The surface covered by the binder in this run lay on succinate-semialdehyde dehydrogenase from Actinomycetota. It consisted mostly of strands and their connecting loops, with helices alongside, and it mixed hydrophobic side chains with polar and charged ones.

The target, possibly just one domain of the enzyme, had this sequence: MDIAALLKSVPTGLWIGGEERAGSSTFEVRNPADDAVLVSVADATAADAIAALDAAAAVQAEWAATPARKRGEILRSVFETITEHADDIAALMTLEMGKVVAESKGEVTYGAEFFRWFAEEAVRIGGRYQHSPAGNGRILVTQQAVGPCYAITPWNFPLAMGTRKMGPAFAAGCTMIVKPAQETPLTMLLLAKLMDDAGLPKGCCRCCRPVIPAVSPPR

The starting design was a 67-residue minibinder: MLEVYDIDDDITVVIDEDKKITIIRRNNGLFLTTVYAFFDDDIDDLEKIFEFVEEIMEKRRGLYIID

Here is the predicted structure of the unmutated complex.
């Protein structure tokens, strides 16, 4: 494993609108085993966070309107891409947060499964149509994607706590902005790149650091 | 007559007395679940009702935080 090449493969700029760009400042990500600096990562301003939200909102309608089978095939492709790069992801995870490689490999296998599982669930989203209990009318129940989602993930499961949310959200037709823990942003940054490579439309997932400030839940 | 009620941050109720239709839309995590309850004699207007509900709901879209 070439660690220097692995670290170079991680996108460390701001990933907004399907493009990586430089930020105005950076922060260091360190190996917890020896406190050595692994890389510096762009730090998002409040304006960068708003731009990321606008980009996610812009693609939301298109993604929700994508046929469920097409969404499912893309999620299957993400699963296959994660599996192909599993050793790289596991090595990066171990470098970033310090769990042993065997545990990191287990997390990659577990995290990837959410994309395989929900690739098949996408076409099973359904509703209900029935007579009213009184027999004088009809009840129709439908499901629609809620909209863009914002997810905050902890440092101790830097992959699986993200994919656990992404799998069902993308299957449902939602888009997502993910804020990883400051200590462990690299695993989620690599995942965002790999999802783009696998065919997830640009803008469906963003990895944004810092926390989007004081934004109220959607209404 | 058309009435729209927001019960809390997550539930919207639309009542159209002229068409005898009640619509409840609830935020259920990743989904907006929409229940259309109508009497048997209003079936011909369902496409208009769907379009109308989507127009109302566009103003309520936002960012949804997931744990």
């Amino acid at each position: 494993m070439d660690i220097a090449a692995l670290l170079k493969s991680v996108p460390t700029g701001l990933w907004i609108g399907g493009e990586e760009r430089a930020g105005s400042s950076t922060f260091e990500v360190r190996n917890p085993a020896d406190d050595a600096v692994l890389v510096s990562v762009a730090d998002a301003t409040a304006a960068d966070a708003i731009a990321a939200l606008d980009a996610a909102a812009a693609v939301q309608a298109e993604w929700a309107a994508t046929p469920a089978r097409k969404r499912g095939e893309i999620l299957r492709s993400v699963f296959e891409t994660i599996t192909e790069h599993a050793d790289d992801i596991a090595a990066l995870m171990t470098l970033e947060m310090g769990k042993v490689v065997a545990e990191s490999k287990g997390e990659v296998t577990y995290g990837a499964e959410f994309f395989r599982w929900f690739a098949e669930e996408a076409v099973r989203i359904g509703g209900r149509y029935q007579h009213s209990p009184a027999g004088n009318g009809r009840i129709l129940v439908t499901q629609q994607a809620v909209g863009p989602c914002y997810a905050i993930t902890p440092w101790n499961f830097p992959l699986a706590m993200g994919t656990r949310k992404m799998g069902p959200a993308f299957a449902a037709g939602c888009t997502m902005i993910v804020k990883p823990a400051q200590e462990t942003p690299l695993t989620m940054l690599l995942l965002a790149k790999l999802m783009d490579d696998a065919g997830l439309p640009k803008g469906c997932c963003r990895c944004c650091r810092p926390v989007i400030p004081a934004v109220s839940p959607p209404r | 007559m058309l009435e729209v009620y927001d019960i809390d941050d997550d539930i919207t109720v639309v009542i159209d007395e002229d068409k005898k239709i009640t619509i409840i839309r609830r935020n259920n995590g990743l989904f907006l679940t929409t229940v259309y309850a109508f009497f048997d004699d209003d079936i011909d207007d369902l496409e208009k009702i769907f379009e109308f509900v989507e127009e109302i709901m566009e103003k309520r879209r936002g960012l949804y935080i997931i744990d």

Every structure and binding effect here came from computation, not from measurement. Each trial altered the working design, meaning the best one so far. At the outset, that design had no reliably predicted position on the target.

## Trial 1: F38L

The binder bearing F38L, in its fourth strand, was predicted to stick to the target worse than the working design. Leucine kept the site hydrophobic but removed the aromatic ring. Neither version docked convincingly, so contacts could not explain the difference, and F38 stayed.

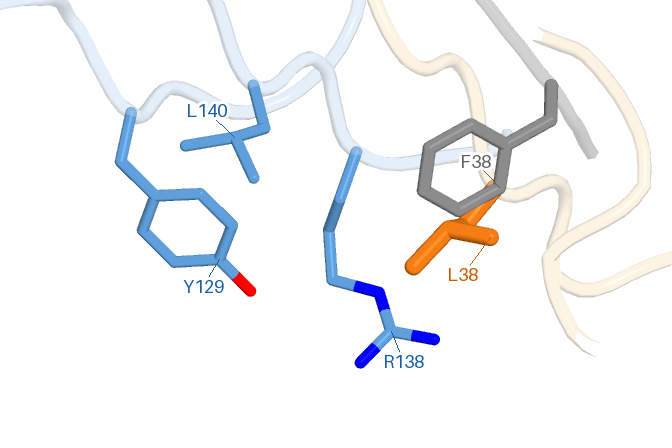
F38L near target Y129, R138 and L140, with the old side chain gray, the new one orange and target residues blue. In every panel, a dashed line is a polar contact in that particular model; the discussion ignores those that don't recur across predictions.

## Trial 2: I66R

After I66R, in the fifth strand, the binder showed about the same predicted affinity as the working design. A branched hydrophobic side chain became long and positively charged, but the binder still had no settled position. The swap was dropped.

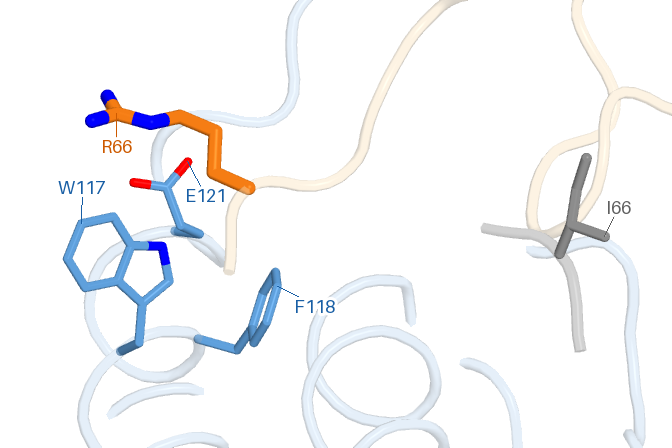
I66R near target W117, F118 and E121, with the old binder laid onto the new pose.

## Trial 3: R25Q

The binder's third strand was altered by R25Q, and its modelled grip stayed much as it was. Removing the positive charge left the docking uncertain, so the starting design remained in place.

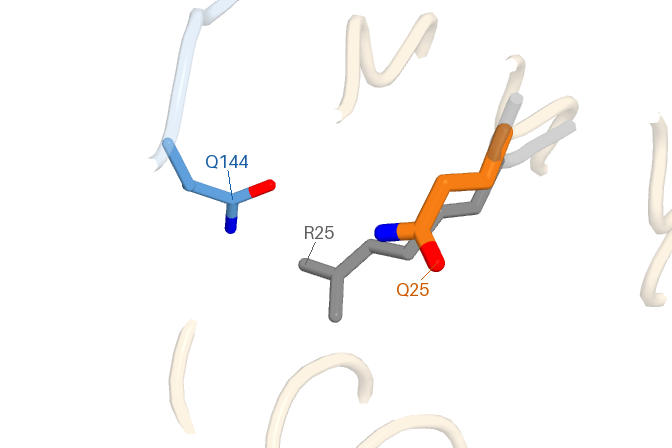
R25Q near target Q144.

## Trial 4: Y36Q, D40P and D41N

Versus the working design, the combination of Y36Q, D40P and D41N was predicted to bind far better. A defined complex appeared, with the binder's fourth strand running along the target strand containing R138 and L140.

In that fourth strand, Q36 rested against target I139 and V141, while P40 only grazed N136, G137 and R138. In the following loop, N41 hydrogen-bonded to the backbone of target G135, lay against G137 and used its own backbone to bond to R138. Removing two negative charges or stiffening the strand's end may have helped, but no single swap could take the credit. All three were carried forward.

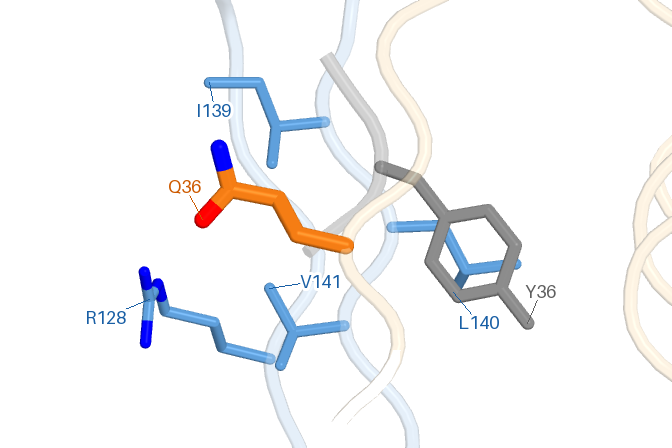
Y36Q near target R128, I139, L140 and V141, with the old binder laid onto the new pose.

## Trial 5: A37M

In simulations of the complex, the A37M variant was predicted to bind less favorably than the working design. This fourth-strand position kept its backbone hydrogen bonding to target L140, and methionine added side-chain contact there. Binder F39 also reached L140, and N41 gained a backbone bond to target N136, but binder L46 lost touch with Y129. The long side chain may have disturbed the surrounding fit, and it was not kept.

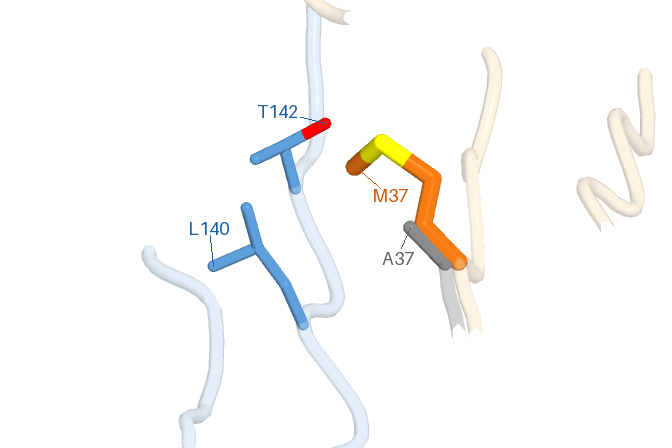
A37M near target L140 and T142.

## Trial 6: F38E, F39I and D67Y

The binder was modified through F38E, F39I and D67Y, and its predicted affinity fell sharply. In the fourth strand, F38 had covered target S132, N136 and G137, while F39 had leaned on R138 and paired with its backbone. The terminal D67 had merely brushed target I152 and K165.

The variant lost its defined docking and was discarded. Removing both rings was a plausible cause, though the three swaps could not be separated.

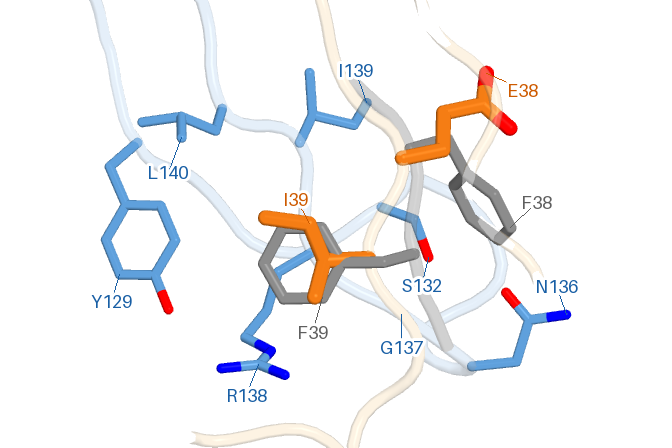
F38E and F39I near target Y129, S132, N136, G137, R138, I139 and L140.

## Trial 7: F39H

With F39H alone, the binder was predicted to stick far worse than the working design. Phenylalanine had lain against target R138 while its backbone bonded to the same residue; with histidine, no reliable complex formed. A smaller, more polar ring apparently made a poor partner for the arginine's long side chain. F39 stayed.

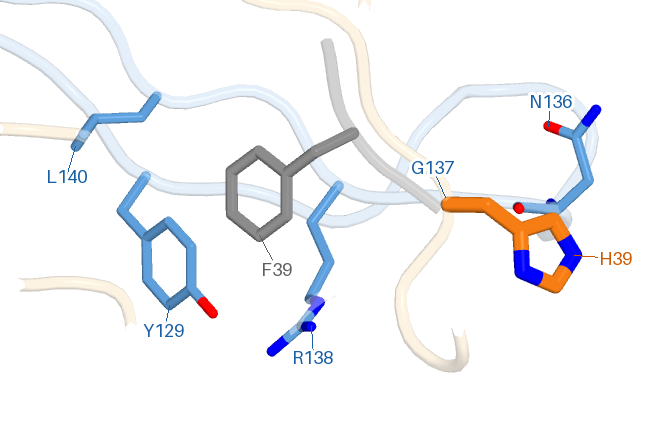
F39H near target Y129, N136, G137, R138 and L140, with the variant laid onto the earlier design's pose.

## Trial 8: A37V

After A37V, the binder showed a gain in predicted affinity over the working design. Valine made the same backbone hydrogen bonding to target L140 as alanine, so the contacts did not explain the gain. Valine favors strand conformations and may have steadied the pairing without the long reach of methionine. It joined the working design.

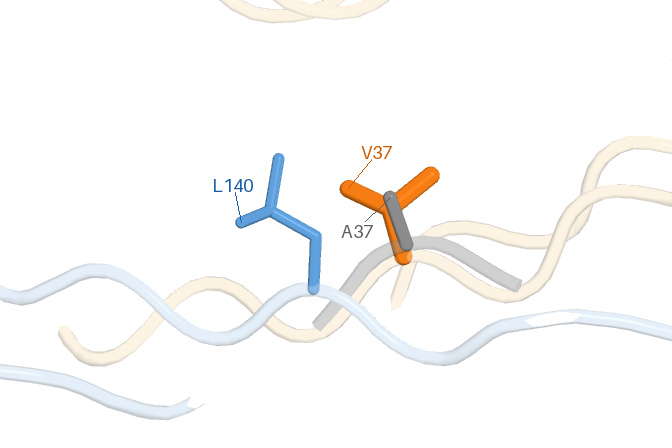
A37V near target L140.

## Trial 9: I66V

The binder was altered by I66V, which left its computed grip about the same. By now, I66 in the fifth strand was bonding to the backbones of target Y150 and I152 and touching A151 and K165. Valine lost the I152 bond, kept the rest and added contact with C149. These changes may have balanced out, and isoleucine was retained.

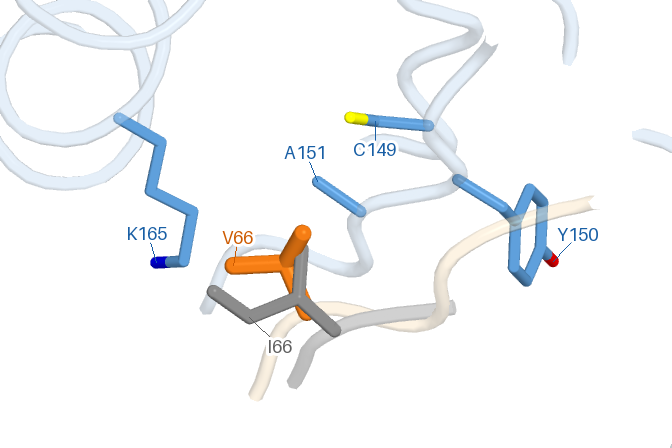
I66V near target C149, Y150, A151 and K165.

## Trial 10: P40N

Versus the working design, P40N was predicted to bind worse. At the end of the fourth strand, proline had lightly touched target N136, G137 and R138, and asparagine grazed only N136 and R138. Such faint contacts explained little. Proline's rigid ring may instead have held the backbone in a useful shape, and P40 remained.

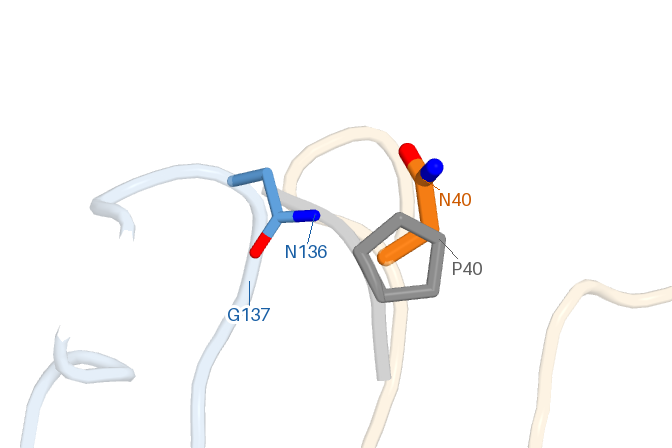
P40N near target N136 and G137.

## Trial 11: Y64S

In the modelled complex, the Y64S variant was predicted to bind far less favorably than the working design. Serine preserved this fifth-strand position's backbone bonds to target P148 and Y150 and still touched C149, but it lost tyrosine's contact with V146. Backbone pairing seemed insufficient without a large side chain covering that hydrophobic patch. Y64 was kept.

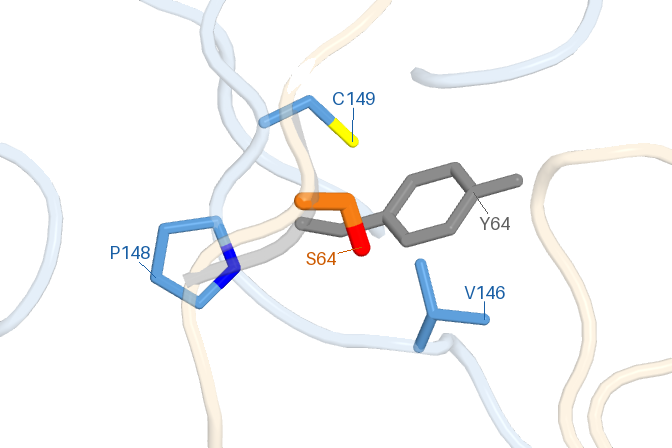
Y64S near target V146, P148 and C149.

## Trial 12: N41L

With the binder's loop modified through N41L, predicted affinity fell steeply. Asparagine had hydrogen-bonded to the backbone of target G135, alongside its contacts with G137 and R138, whereas the leucine variant found no dependable position. Leucine is similar in size but lacks a side-chain amide, which suggested that this site needed the polar group. N41 stayed.

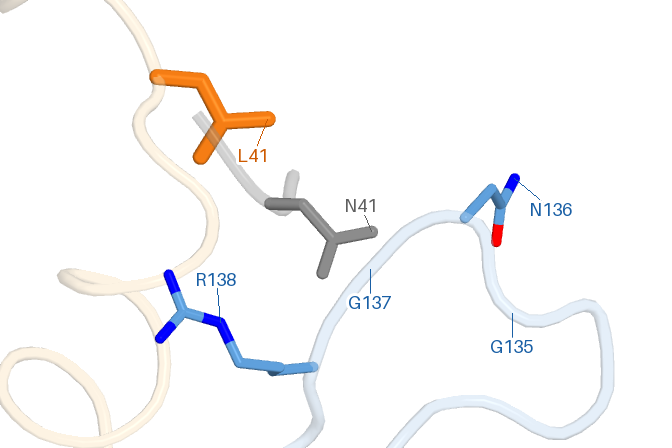
N41L near target G135, N136, G137 and R138, with the variant laid onto the earlier design's pose.

## Trial 13: Q36N, F38V and F50P

The binder bearing Q36N, F38V and F50P was predicted to stick far worse than the working design. Its docking became uncertain, where Q36 had met target I139 and V141, F38 had covered S132, N136 and G137, and F50, in the binder's helix, had rested on L140.

The first two swaps shortened side chains, and the third put a proline where it could break the helix. Any of them might have been responsible, and none was kept.

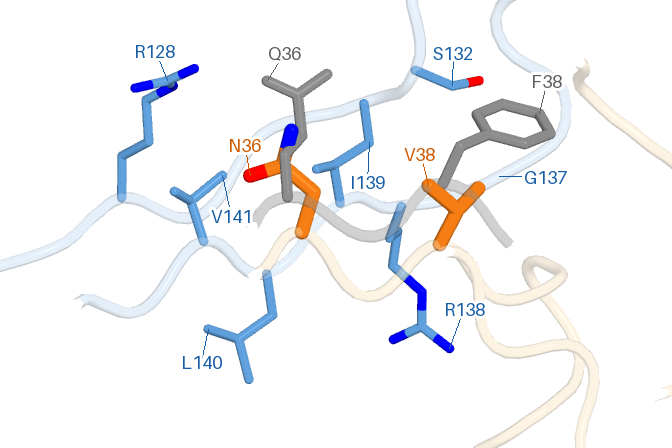
Q36N and F38V near target R128, S132, G137, R138, I139, L140 and V141.

## Trial 14: L2E, Q36Y and N41I

After L2E, Q36Y and N41I, the binder showed a large loss in predicted affinity and no longer docked reliably. L2, in the opening loop, had made no lasting target contact. Q36Y restored the original tyrosine at the site facing target I139 and V141, and N41I removed the amide that bonded to G135. The result echoed N41L, although this trial isolated none of its swaps. All were dropped.

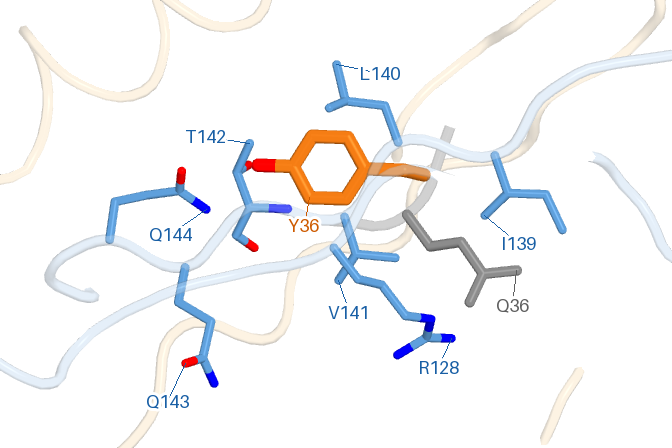
Q36Y near target R128 and I139 through Q144, with the variant laid onto the earlier design's pose.

## Trial 15: N28P

The binder was altered by N28P, and its modelled grip tightened. In the loop between the third and fourth strands, asparagine had just brushed target Q143, and proline made no lasting contact at all.

Elsewhere, binder R26 gained contact with target V146, I49 with L140 and F50 with T142, while N41 lost contact with G137. Proline may have shaped the loop so that other residues sat better. The swap was carried forward.

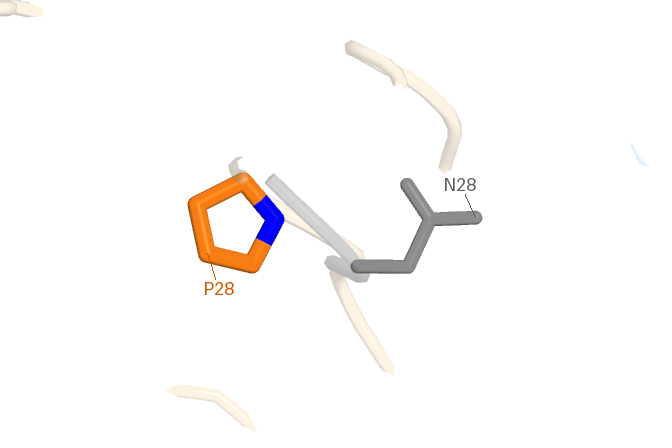
N28P, with the old binder laid onto the new pose and no target residue close enough to draw.

## Trial 16: T33A, F50M and I66V

Versus the working design, the combination of T33A, F50M and I66V was predicted to bind about equally well. In the fourth strand, alanine kept backbone pairing with target Q144 but lost a further bond to it. In the helix, methionine touched target L140 and T142 as phenylalanine had. Valine kept target Y150, A151 and K165 but gave up C149 and the I152 bond.

Binder V35 and V53 gained contact with target Q144 as L32 lost it, and binder R61 reached Q60. Gains and losses may have cancelled, and the working design stood.

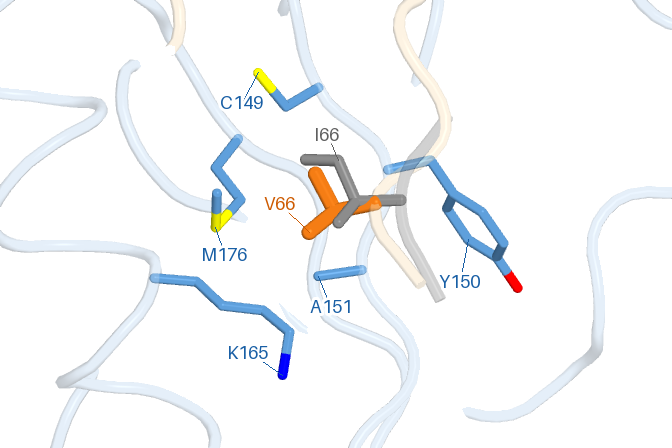
I66V near target C149, Y150, A151, K165 and M176.

## Trial 17: F50M

In simulations, the variant with F50M alone was expected to bind less favorably than the working design. Methionine again touched target L140 and T142. Binder F31, V35 and F39 gained contact with target C174, Q144 and Y129, respectively, but R26 left V146, I49 left L140, and T33 lost a bond to Q144.

The rigid ring may have seated the helix better, with the companion swaps in the previous trial compensating for its absence. F50 stayed.

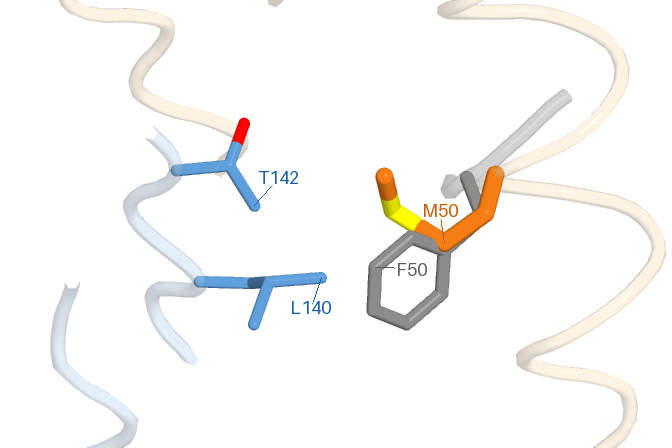
F50M near target L140 and T142.

## Trial 18: L30F

The loop before the fourth strand was modified through L30F, and the binder's predicted affinity fell. Leucine had grazed target P168 and A172, while the bulkier phenylalanine found no steady partner. The surrounding contacts shifted just as with F50M, so they did not point to a cause specific to this ring. The swap was dropped.

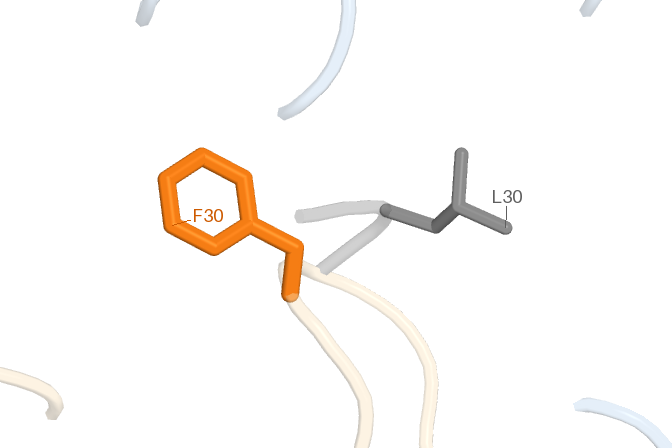
L30F, with no target residue close enough to draw.

## What this target wants

The best design came from trial 15 and carried N28P, Y36Q, A37V, D40P and D41N. It formed a confidently modelled interface and was predicted to bind far better than the start.

Its sequence was: MLEVYDIDDDITVVIDEDKKITIIRRNPGLFLTTVQVFFPNDIDDLEKIFEFVEEIMEKRRGLYIID

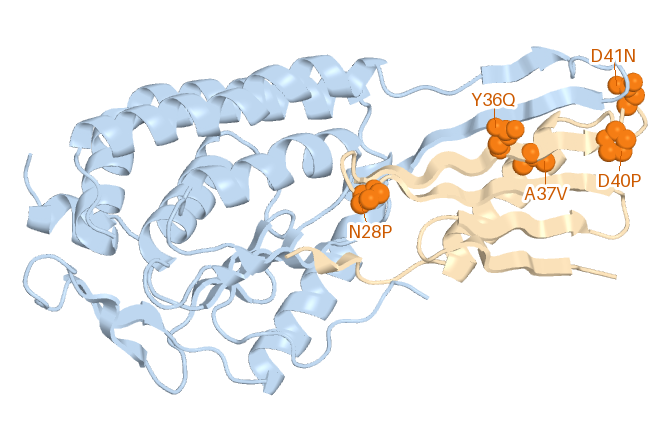
The final complex, with the target pale blue, the binder pale orange and side chains that differ from the start as orange spheres.

The predictions favored a binder that paired backbones with the target along two stretches. Binder positions 31 to 39 ran beside target V146 to R138, and positions 64 and 66 paired with target P148, Y150 and I152.

Large hydrophobic side chains supported that pairing. Swaps at single positions favored binder F39 against target R138, Y64 over V146 and C149, and F50 on L140 and T142. Binder F38 covered the target loop around N136, though it was never tested alone in a docked design. F31, L32 and L63 also made broad contacts but were never varied.

The models preferred compact, branched valine at binder position 37 and accepted isoleucine or valine at 66. They favored a polar amide at 41 to meet the backbone of target G135, and prolines at 28 and 40, probably for shape. Binder Q36 ended up hydrogen-bonded to target R128, although its own contribution was never isolated.

The predictions argued against smaller or more polar replacements for the rings at 39 and 64, a hydrophobic side chain at 41, methionine at 37 or on its own at 50, and phenylalanine at 30.